The starting design was a 79-residue minibinder modelled against a GNAT family N-acetyltransferase from Vibrio.

Target sequence: MNLVIGCDSLLIEQSHAIREEVFVIEQDMSLEFDRDGKDSVSQHAILYLDCQPVGCARLTISQHRAVLSRVAVLDAYRGAKLADMLINALLRYARRQRVHYVSVHAHQYLEDHYKKLGFAFAKNGEVVGKHQLIELAISLETPANVVAA

Starting design: MSLEKEIEEFPDYIAEKIEDLYEKDKGNISHDDLIKLAQEIIKEFDLPEELEEAIFFALMEEYAELNNGSKLYIIDLDD

Modelled complex:
Amino acid sequence: MNLVIGCDSLLIEQSHAIREEVFVIEQDMSLEFDRDGKDSVSQHAILYLDCQPVGCARLTISQHRAVLSRVAVLDAYRGAKLADMLINALLRYARRQRVHYVSVHAHQYLEDHYKKLGFAFAKNGEVVGKHQLIELAISLETPANVVAA
Amino acid sequence: MSLEKEIEEFPDYIAEKIEDLYEKDKGNISHDDLIKLAQEIIKEFDLPEELEEAIFFALMEEYAELNNGSKLYIIDLDD
Repeated sequence: MNLVIGCDSLLIEQSHAIREEVFVIEQDMSLEFDRDGKDSVSQHAILYLDCQPVGCARLTISQHRAVLSRVAVLDAYRGAKLADMLINALLRYARRQRVHYVSVHAHQYLEDHYKKLGFAFAKNGEVVGKHQLIELAISLETPANVVAA
Repeated sequence: MSLEKEIEEFPDYIAEKIEDLYEKDKGNISHDDLIKLAQEIIKEFDLPEELEEAIFFALMEEYAELNNGSKLYIIDLDD
């Protein structure tokens, strides 16, 4: 099992294929909403199982802050904690890029999941369709001698 | 050509194959294109099938460099 982080157009295309399956087809999100113009200025994590892309997540960095978004895992691979692997890999990457704070906008029903990963509730966000979004955040300010594995 | 010489020239071979594919598809390389190319390399060099993943990610890394000079961070999670 391999995870790749980068900004190349190939990773963006693979992320789009996963996001179309998960967000557009399964969750009835419009394609136009998914394409918010941030992909070209973001890092994309793709998780591969036997060379097959099975999950993705996006990290958009601005100075010492970043936004985690577009976390998606194909239905066949859910329940194997692959989303946690994607999120934790991007958090380690963010720390190495000297990001101090990462925020995420997620469906309200995911609050406990993100809290288990170390995020804290920050505020209510927008309502998208019939779903309440929330914002959560995590501080990456740890001692400088801590090395992420 | 000896196997040892082919192994030493393998990074250049990977780069050449990606360049050929990039020109053919005008920079629109798909995931399936990379898998197919990895499988062709396995067959051409009579390599163990277990190397398919390593070759696939080597191809992807070369593509990213060719396309935009992009660096990929590849993490092996097999432990």

The binder's C-terminal strand and tail lay along the target's first strand, pairing backbones with target Met1, Leu3 and Ile5. Its third helix set Phe56, Phe57 and Met60 against a surface including target Val4 and Tyr48, while His31 on its second helix reached target Gln14, Cys51 and Pro53. Every structure and outcome here was computed, and none was measured. Each variant was built on and compared with the template, the best design up to that point.

The variant carrying p.Asn68Asp and p.Tyr73Arg was predicted to diminish binding sharply. No reliable pose emerged. Binder Asn68 had grazed target Asp8, and Tyr73 had rested on target Tyr93. An acid introduced near Asp8 may have been repelled, though either substitution could have been responsible.

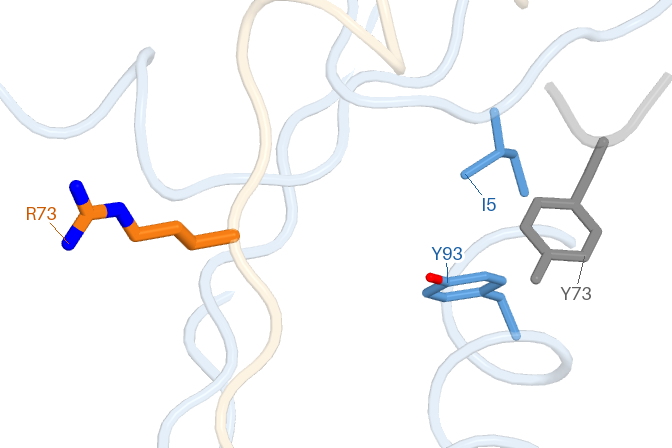
p.Tyr73Arg near target Ile5 and Tyr93, overlaid on the template's pose, with the old side chain gray, the new one orange and target residues blue. These views use one predicted model apiece and draw its polar contacts as dashes; the description keeps to bonds found in a majority of the models.

With p.Asn67Asp and p.Tyr73Glu, the modelled interaction got much stronger. Binder Glu73 kept the backbone pairing with target Ile5 and traded the Tyr93 contact for packing on Ile5 and a salt bridge to target Arg96. Binder Asp67 gave up a hydrogen bond to target Asp8 but bonded to the backbone and side chain of Ser9, perhaps offsetting the nearby like charge. Binder Tyr63 and Asn68 also gained hydrogen bonds to that target loop. This variant became the template.

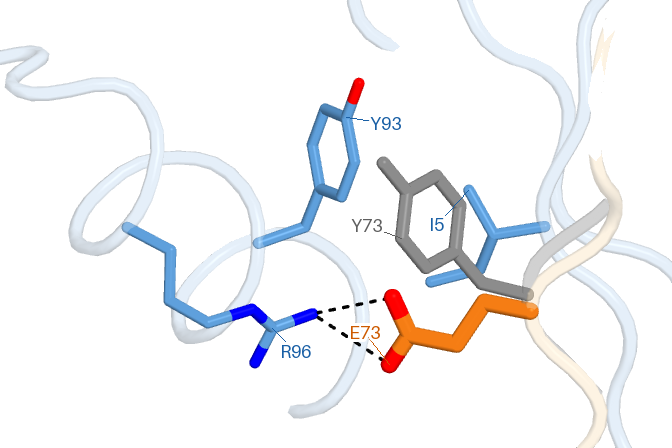
p.Tyr73Glu with target Ile5, Tyr93 and Arg96.

Combining p.Ile29Tyr with p.Leu72Trp weakened the modelled interaction greatly. The complex had no dependable arrangement. Binder Leu72 had sat against target Val4, and Ile29 had only brushed target Leu10 and Glu13, so large rings may have been hard to fit into one or both binder loops.

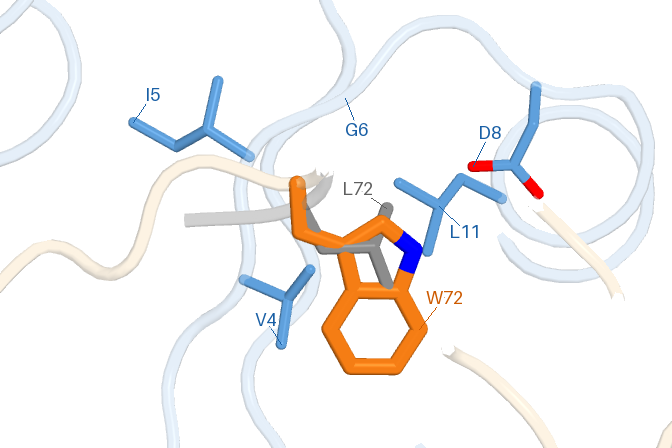
p.Leu72Trp with target Val4, Ile5, Gly6, Asp8 and Leu11.

For p.Ser30Ala with p.Tyr63Asn, predicted binding fell steeply. The pose became uncertain. Binder Ser30 had been peripheral, whereas Tyr63 had covered target Asp8 and Leu10 and hydrogen-bonded to Ser9, making the lost ring the likelier cause.

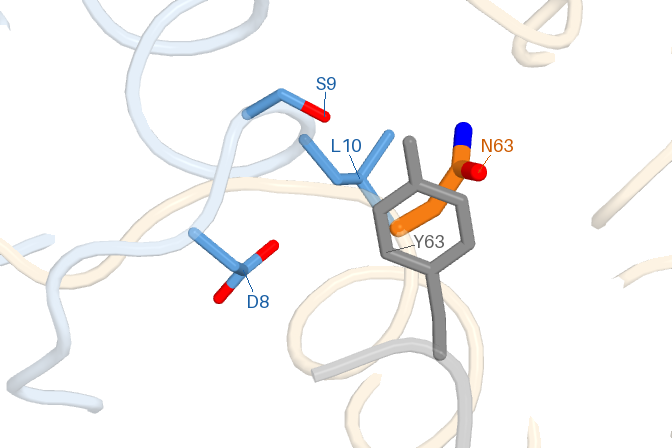
p.Tyr63Asn overlaid on the template's pose, beside target Asp8, Ser9 and Leu10.

The substitutions p.Asp67Asn and p.Glu73Ile were predicted to diminish binding greatly. Binder Ile73 packed on target Tyr93 but could form no salt bridge with Arg96. Binder Asn67 bonded to target Asp8 and Ser9, yet the bond to the Ser9 backbone vanished, as did the hydrogen bonds from binder Tyr63 and Asn68. The loop network seemed to depend on Asp67, although that substitution was not isolated.

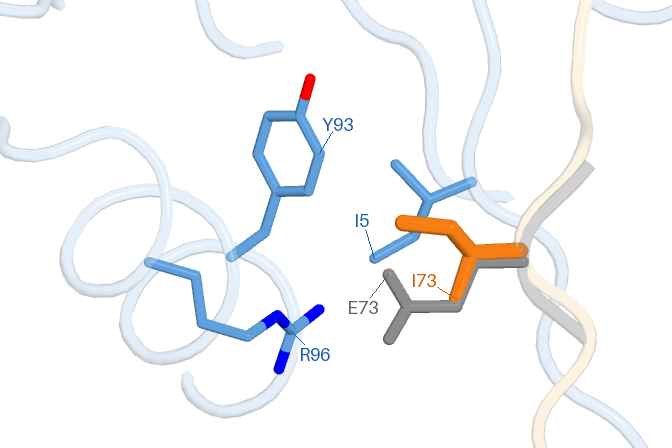
p.Glu73Ile with target Ile5, Tyr93 and Arg96.

Pairing p.Glu52Arg with p.Glu73Arg left predicted binding about the same, so the template stayed. Binder residue 52 remained at the fringe. Arg73 lost the salt bridge but packed on target Ile5 and Arg96 despite the like charge. This suggested that a long side chain could compensate for the ion pair, and that arginine alone did not explain the earlier loss of the pose.

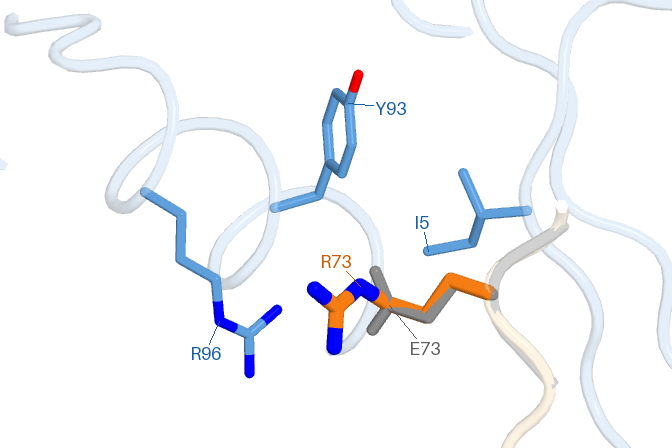
p.Glu73Arg with target Ile5, Tyr93 and Arg96.

The modelled interaction got much weaker with p.Ala64Asp and p.Ile75Val. Binder Asp64 put a carboxylate against target Asp8 with no compensating hydrogen bond, a plausible penalty. Val75 kept the strand pairing and touched target Leu3 and Ile5, but binder Glu73 lost its packing on Ile5 and Asp78 its bond to target Met1.

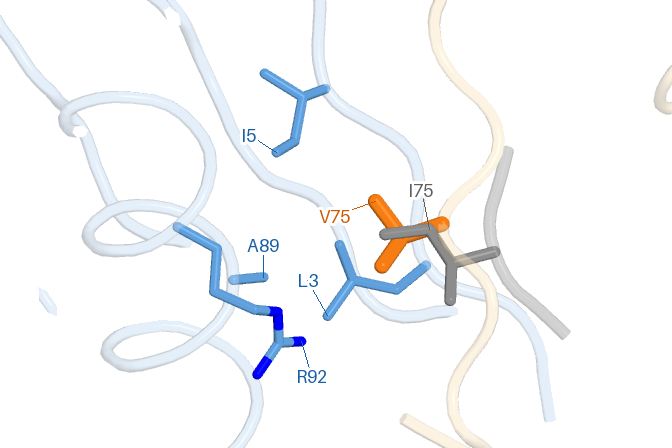
p.Ile75Val with target Leu3, Ile5, Ala89 and Arg92.

Introducing p.Phe57His and p.Ala64His was predicted to diminish binding severely. The binder could no longer be placed with confidence. Its Phe57 had covered target Asn2, Val4 and Tyr48, a largely nonpolar patch probably less suited to histidine, and a ring replacing Ala64 may have crowded target Asp8.

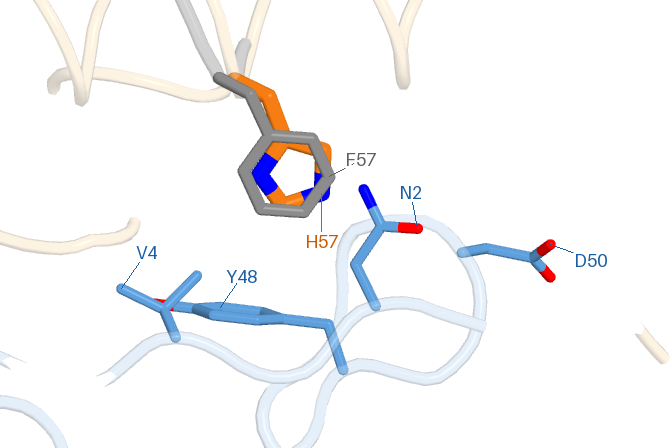
p.Phe57His with target Asn2, Val4, Tyr48 and Asp50.

A variant with p.Glu53Val and p.Met60Tyr had a weaker modelled interaction. Binder Val53 lost a hydrogen bond to target Asn2 and lay on Asp50 and Cys51. Binder Tyr60 left target Tyr48 for Asp8, Leu10 and Leu11, while Asn68 stopped packing on Asp8. The new contacts apparently did not repay those displaced.

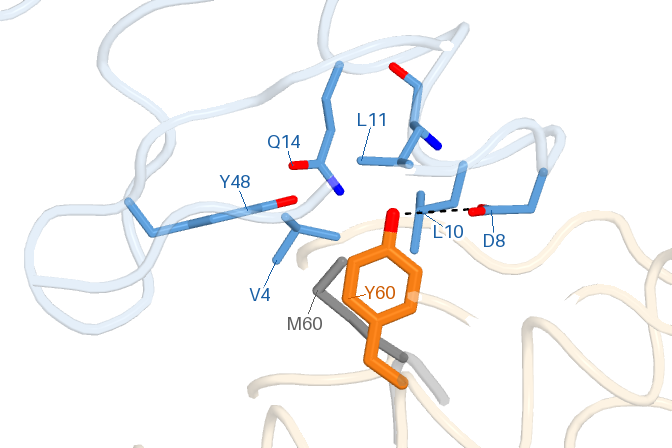
p.Met60Tyr with target Asp8, Leu10, Leu11 and Tyr48.

Together, p.Glu53His and p.Phe56Trp made the modelled interaction far weaker. Binder His53 gave up the bond to target Asn2 and rested on Asp50 and Cys51, while Trp56 touched target Tyr48 and Cys51 as phenylalanine had. Crowding by neighbouring rings was possible, but the contacts did not explain so large a loss.

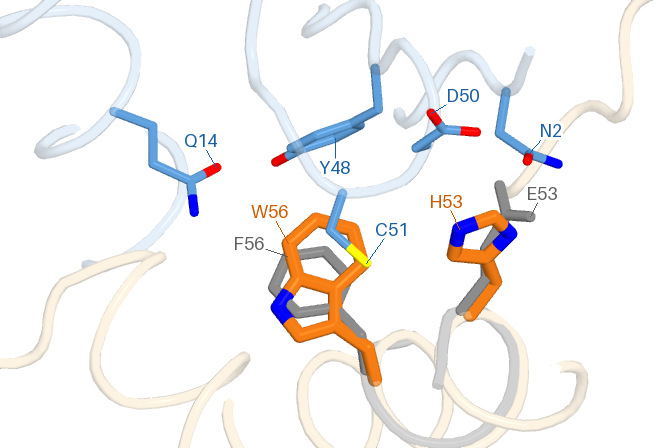
p.Phe56Trp and p.Glu53His with target Asn2, Tyr48, Asp50 and Cys51.

Predicted binding dropped sharply with p.Phe56Gln and p.Glu73Asp. No trustworthy pose remained. Glutamine removed the binder's aromatic cover over target Tyr48 and Cys51, and the shorter aspartate may have had less reach toward target Ile5 and Arg96.

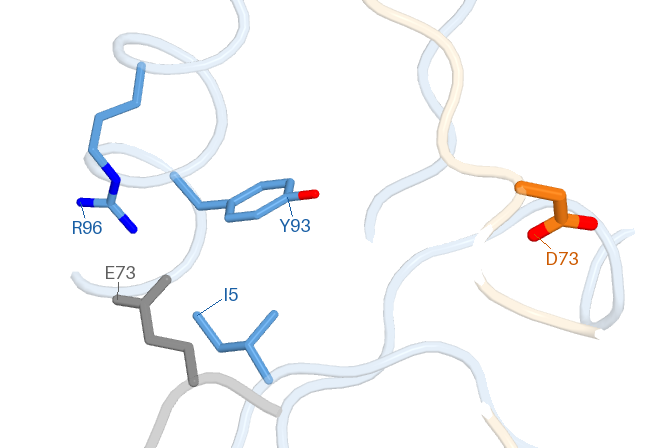
p.Glu73Asp overlaid on the template's pose, near target Ile5, Tyr93 and Arg96.

The pair p.His31Ser and p.Leu72Tyr was predicted to diminish binding. Binder Ser31 still touched target Pro53 but lost the hydrogen bonds to Gln14 and the Cys51 backbone, probably being too short. Binder Tyr72 spread from target Val4 to Gly6, Asp8 and Leu11, bonding to Asp8, without a net benefit for the variant.

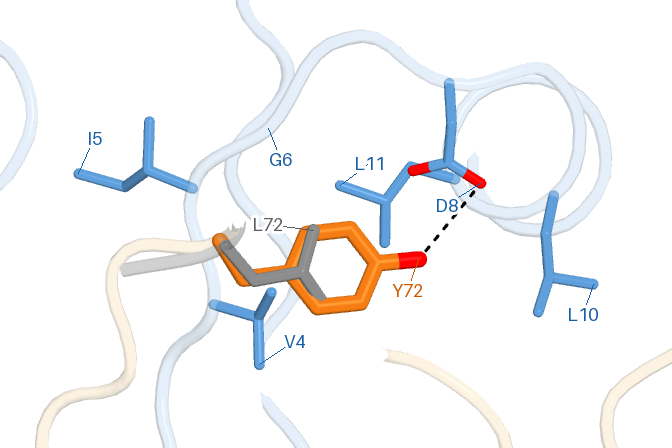
p.Leu72Tyr with target Val4, Gly6, Asp8 and Leu11.

The pair p.Phe45Gln and p.Glu53Thr was predicted to boost binding. Binder residue 45 had no lasting target contact before or after. Thr53 exchanged the bond to target Asn2 for packing on Asp50, kept Cys51, and removed a negative charge near that acidic loop. Valine and histidine had made the same contacts in weaker variants, so threonine's small polar side chain or the accompanying substitutions may have made the difference. This variant became the template.

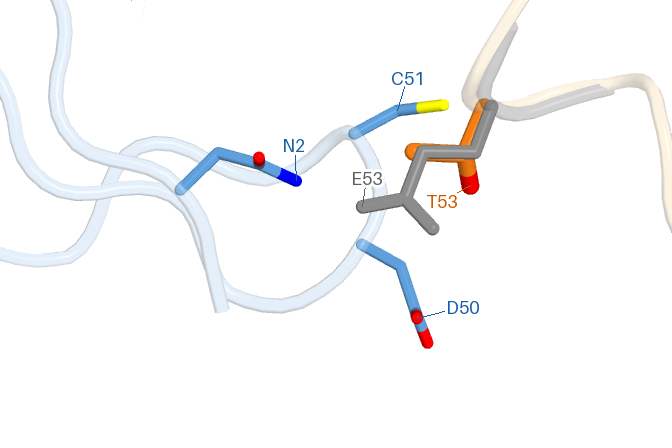
p.Glu53Thr with target Asn2, Asp50 and Cys51.

With p.Ile75Thr and p.Leu77Tyr, the modelled interaction became much weaker. Its geometry was no longer reliable. Binder Ile75 and Leu77 had both packed on target Leu3, with Leu77 also on Met1, so adding polarity and bulk may have disturbed the strand pairing.

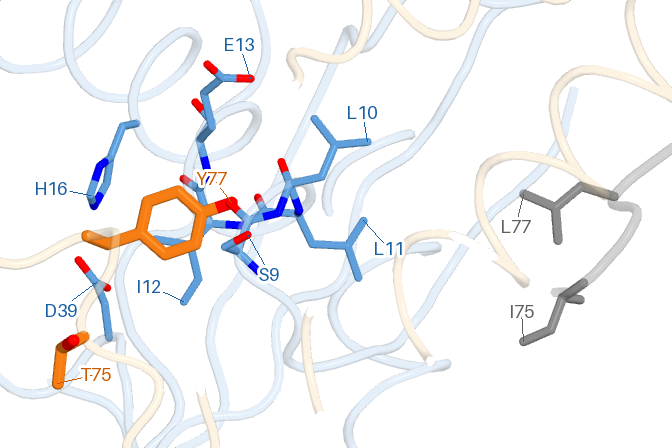
p.Leu77Tyr and p.Ile75Thr overlaid on the template's pose, with target Ser9, Leu10, Leu11 and Glu13 among the residues drawn.

Making p.Ile29Val and p.His31Asn weakened the modelled interaction. Binder Val29 stayed marginal. Asn31 kept its bond to the target Cys51 backbone but lost those to Glu13 and Gln14, along with the Pro53 contact. Binder Tyr63, Asp67 and Asn68 also lost hydrogen bonds to target Ser9 or Cys7, suggesting a wider shift.

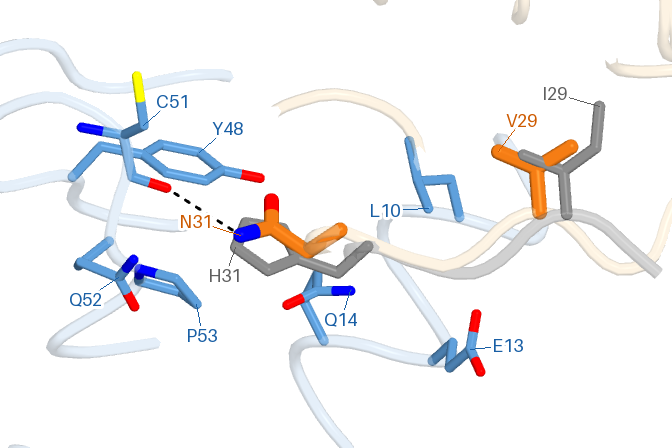
p.His31Asn and p.Ile29Val with target Glu13, Gln14, Cys51 and Pro53.

The combination of p.Tyr63Arg and p.Asn68Tyr was predicted to diminish binding greatly. Binder Arg63 formed a salt bridge with target Asp8 but no bond to Ser9. Tyr68 lost the bond to the target Cys7 backbone and made no persistent contact, while binder Ala64 and Asp67 stopped packing on Asp8. Close fit around this loop seemed to matter more than opposite charge.

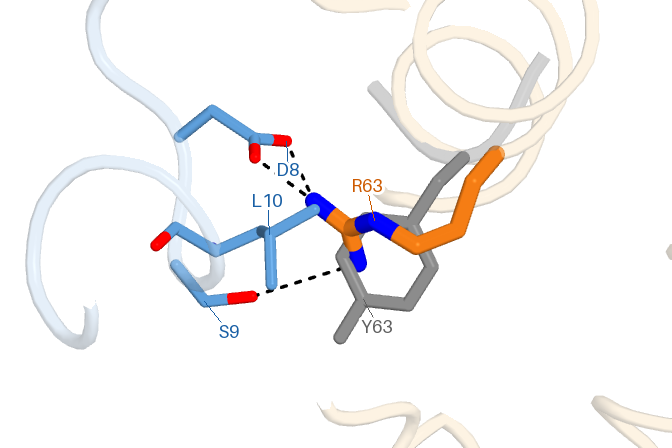
p.Tyr63Arg with target Asp8, Ser9 and Leu10.

The modelled interaction was essentially unchanged by p.His31Asn with p.Leu72Val, and the template was kept. This time binder Asn31 held target Gln14, Cys51 and Pro53, and Val72 still met target Val4. Asparagine could apparently stand in for histidine when those contacts survived.

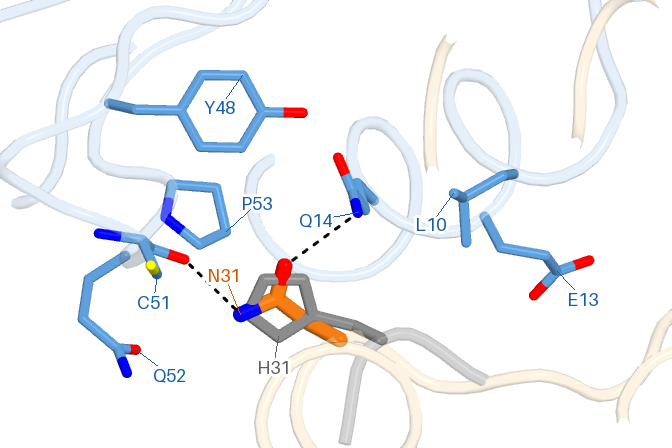
p.His31Asn with target Glu13, Gln14, Cys51 and Pro53.

For p.Met60Val with p.Asn68Thr, the modelled interaction got weaker. Binder Val60 no longer reached target Tyr48 and only skimmed Leu10. Thr68 lay against target Cys7 and Asp8 but lacked the hydrogen bond to the Cys7 backbone. Either loss could have contributed.

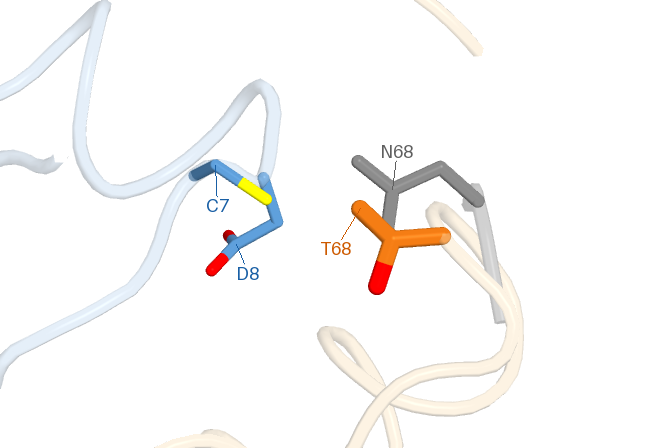
p.Asn68Thr with target Cys7 and Asp8.

Applying p.Phe57Leu and p.Glu73Thr was predicted to diminish binding. Binder Leu57 kept target Asn2 but lost Val4 and Tyr48. Thr73 retained only its backbone pairing with target Ile5, and binder Asp78 lost its bond to target Met1. Both smaller side chains seemed to leave target surface uncovered.

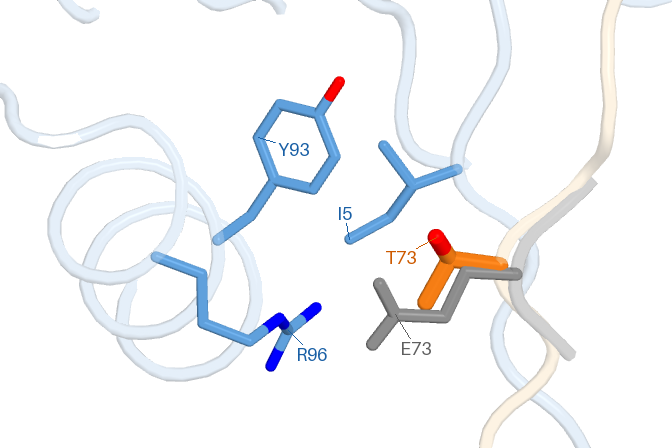
p.Glu73Thr with target Ile5, Tyr93 and Arg96.

The best design overall carried p.Phe45Gln, p.Glu53Thr, p.Asn67Asp and p.Tyr73Glu. Its interface was confidently modelled, and it was predicted to bind much more strongly than the starting design.

Best design: MSLEKEIEEFPDYIAEKIEDLYEKDKGNISHDDLIKLAQEIIKEQDLPEELETAIFFALMEEYAELDNGSKLEIIDLDD

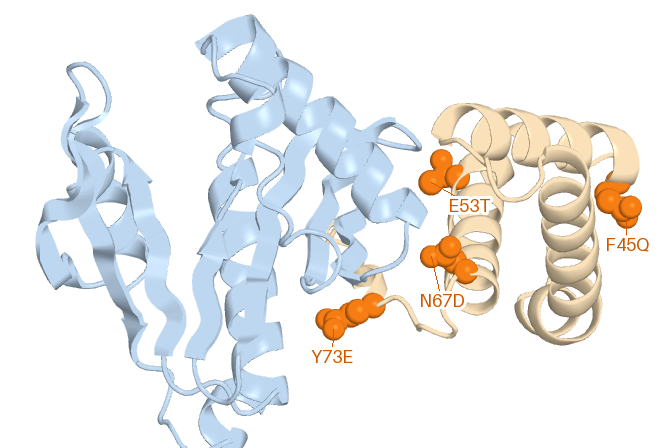
The whole complex, with the target pale blue, the binder pale orange and side chains differing from the start as orange spheres.

Although substitutions always came in pairs, the predictions favored a recognisable interface. Along target Met1 to Ile5, they favored backbone pairing, with aliphatic binder residues at 72, 75 and 77 and a long side chain at 73, where glutamate reached target Arg96 and arginine was tolerated in one setting. Over target Val4, Tyr48 and Cys51, they favored binder Phe56, Phe57 and Met60, flanked by an uncharged Thr53 near target Asp50. The target loop from Cys7 to Leu10 suited hydrogen bonds from binder Tyr63, Asp67 and Asn68, with a small Ala64 between them. Binder position 31 suited histidine, or sometimes asparagine, bridging target Gln14 and Cys51. The predictions argued against acids at binder 64 or 68 beside target Asp8, bulky rings at 60, 64, 68 or 72, and smaller or more polar replacements for the binder's interface aromatics and aliphatic Ile75.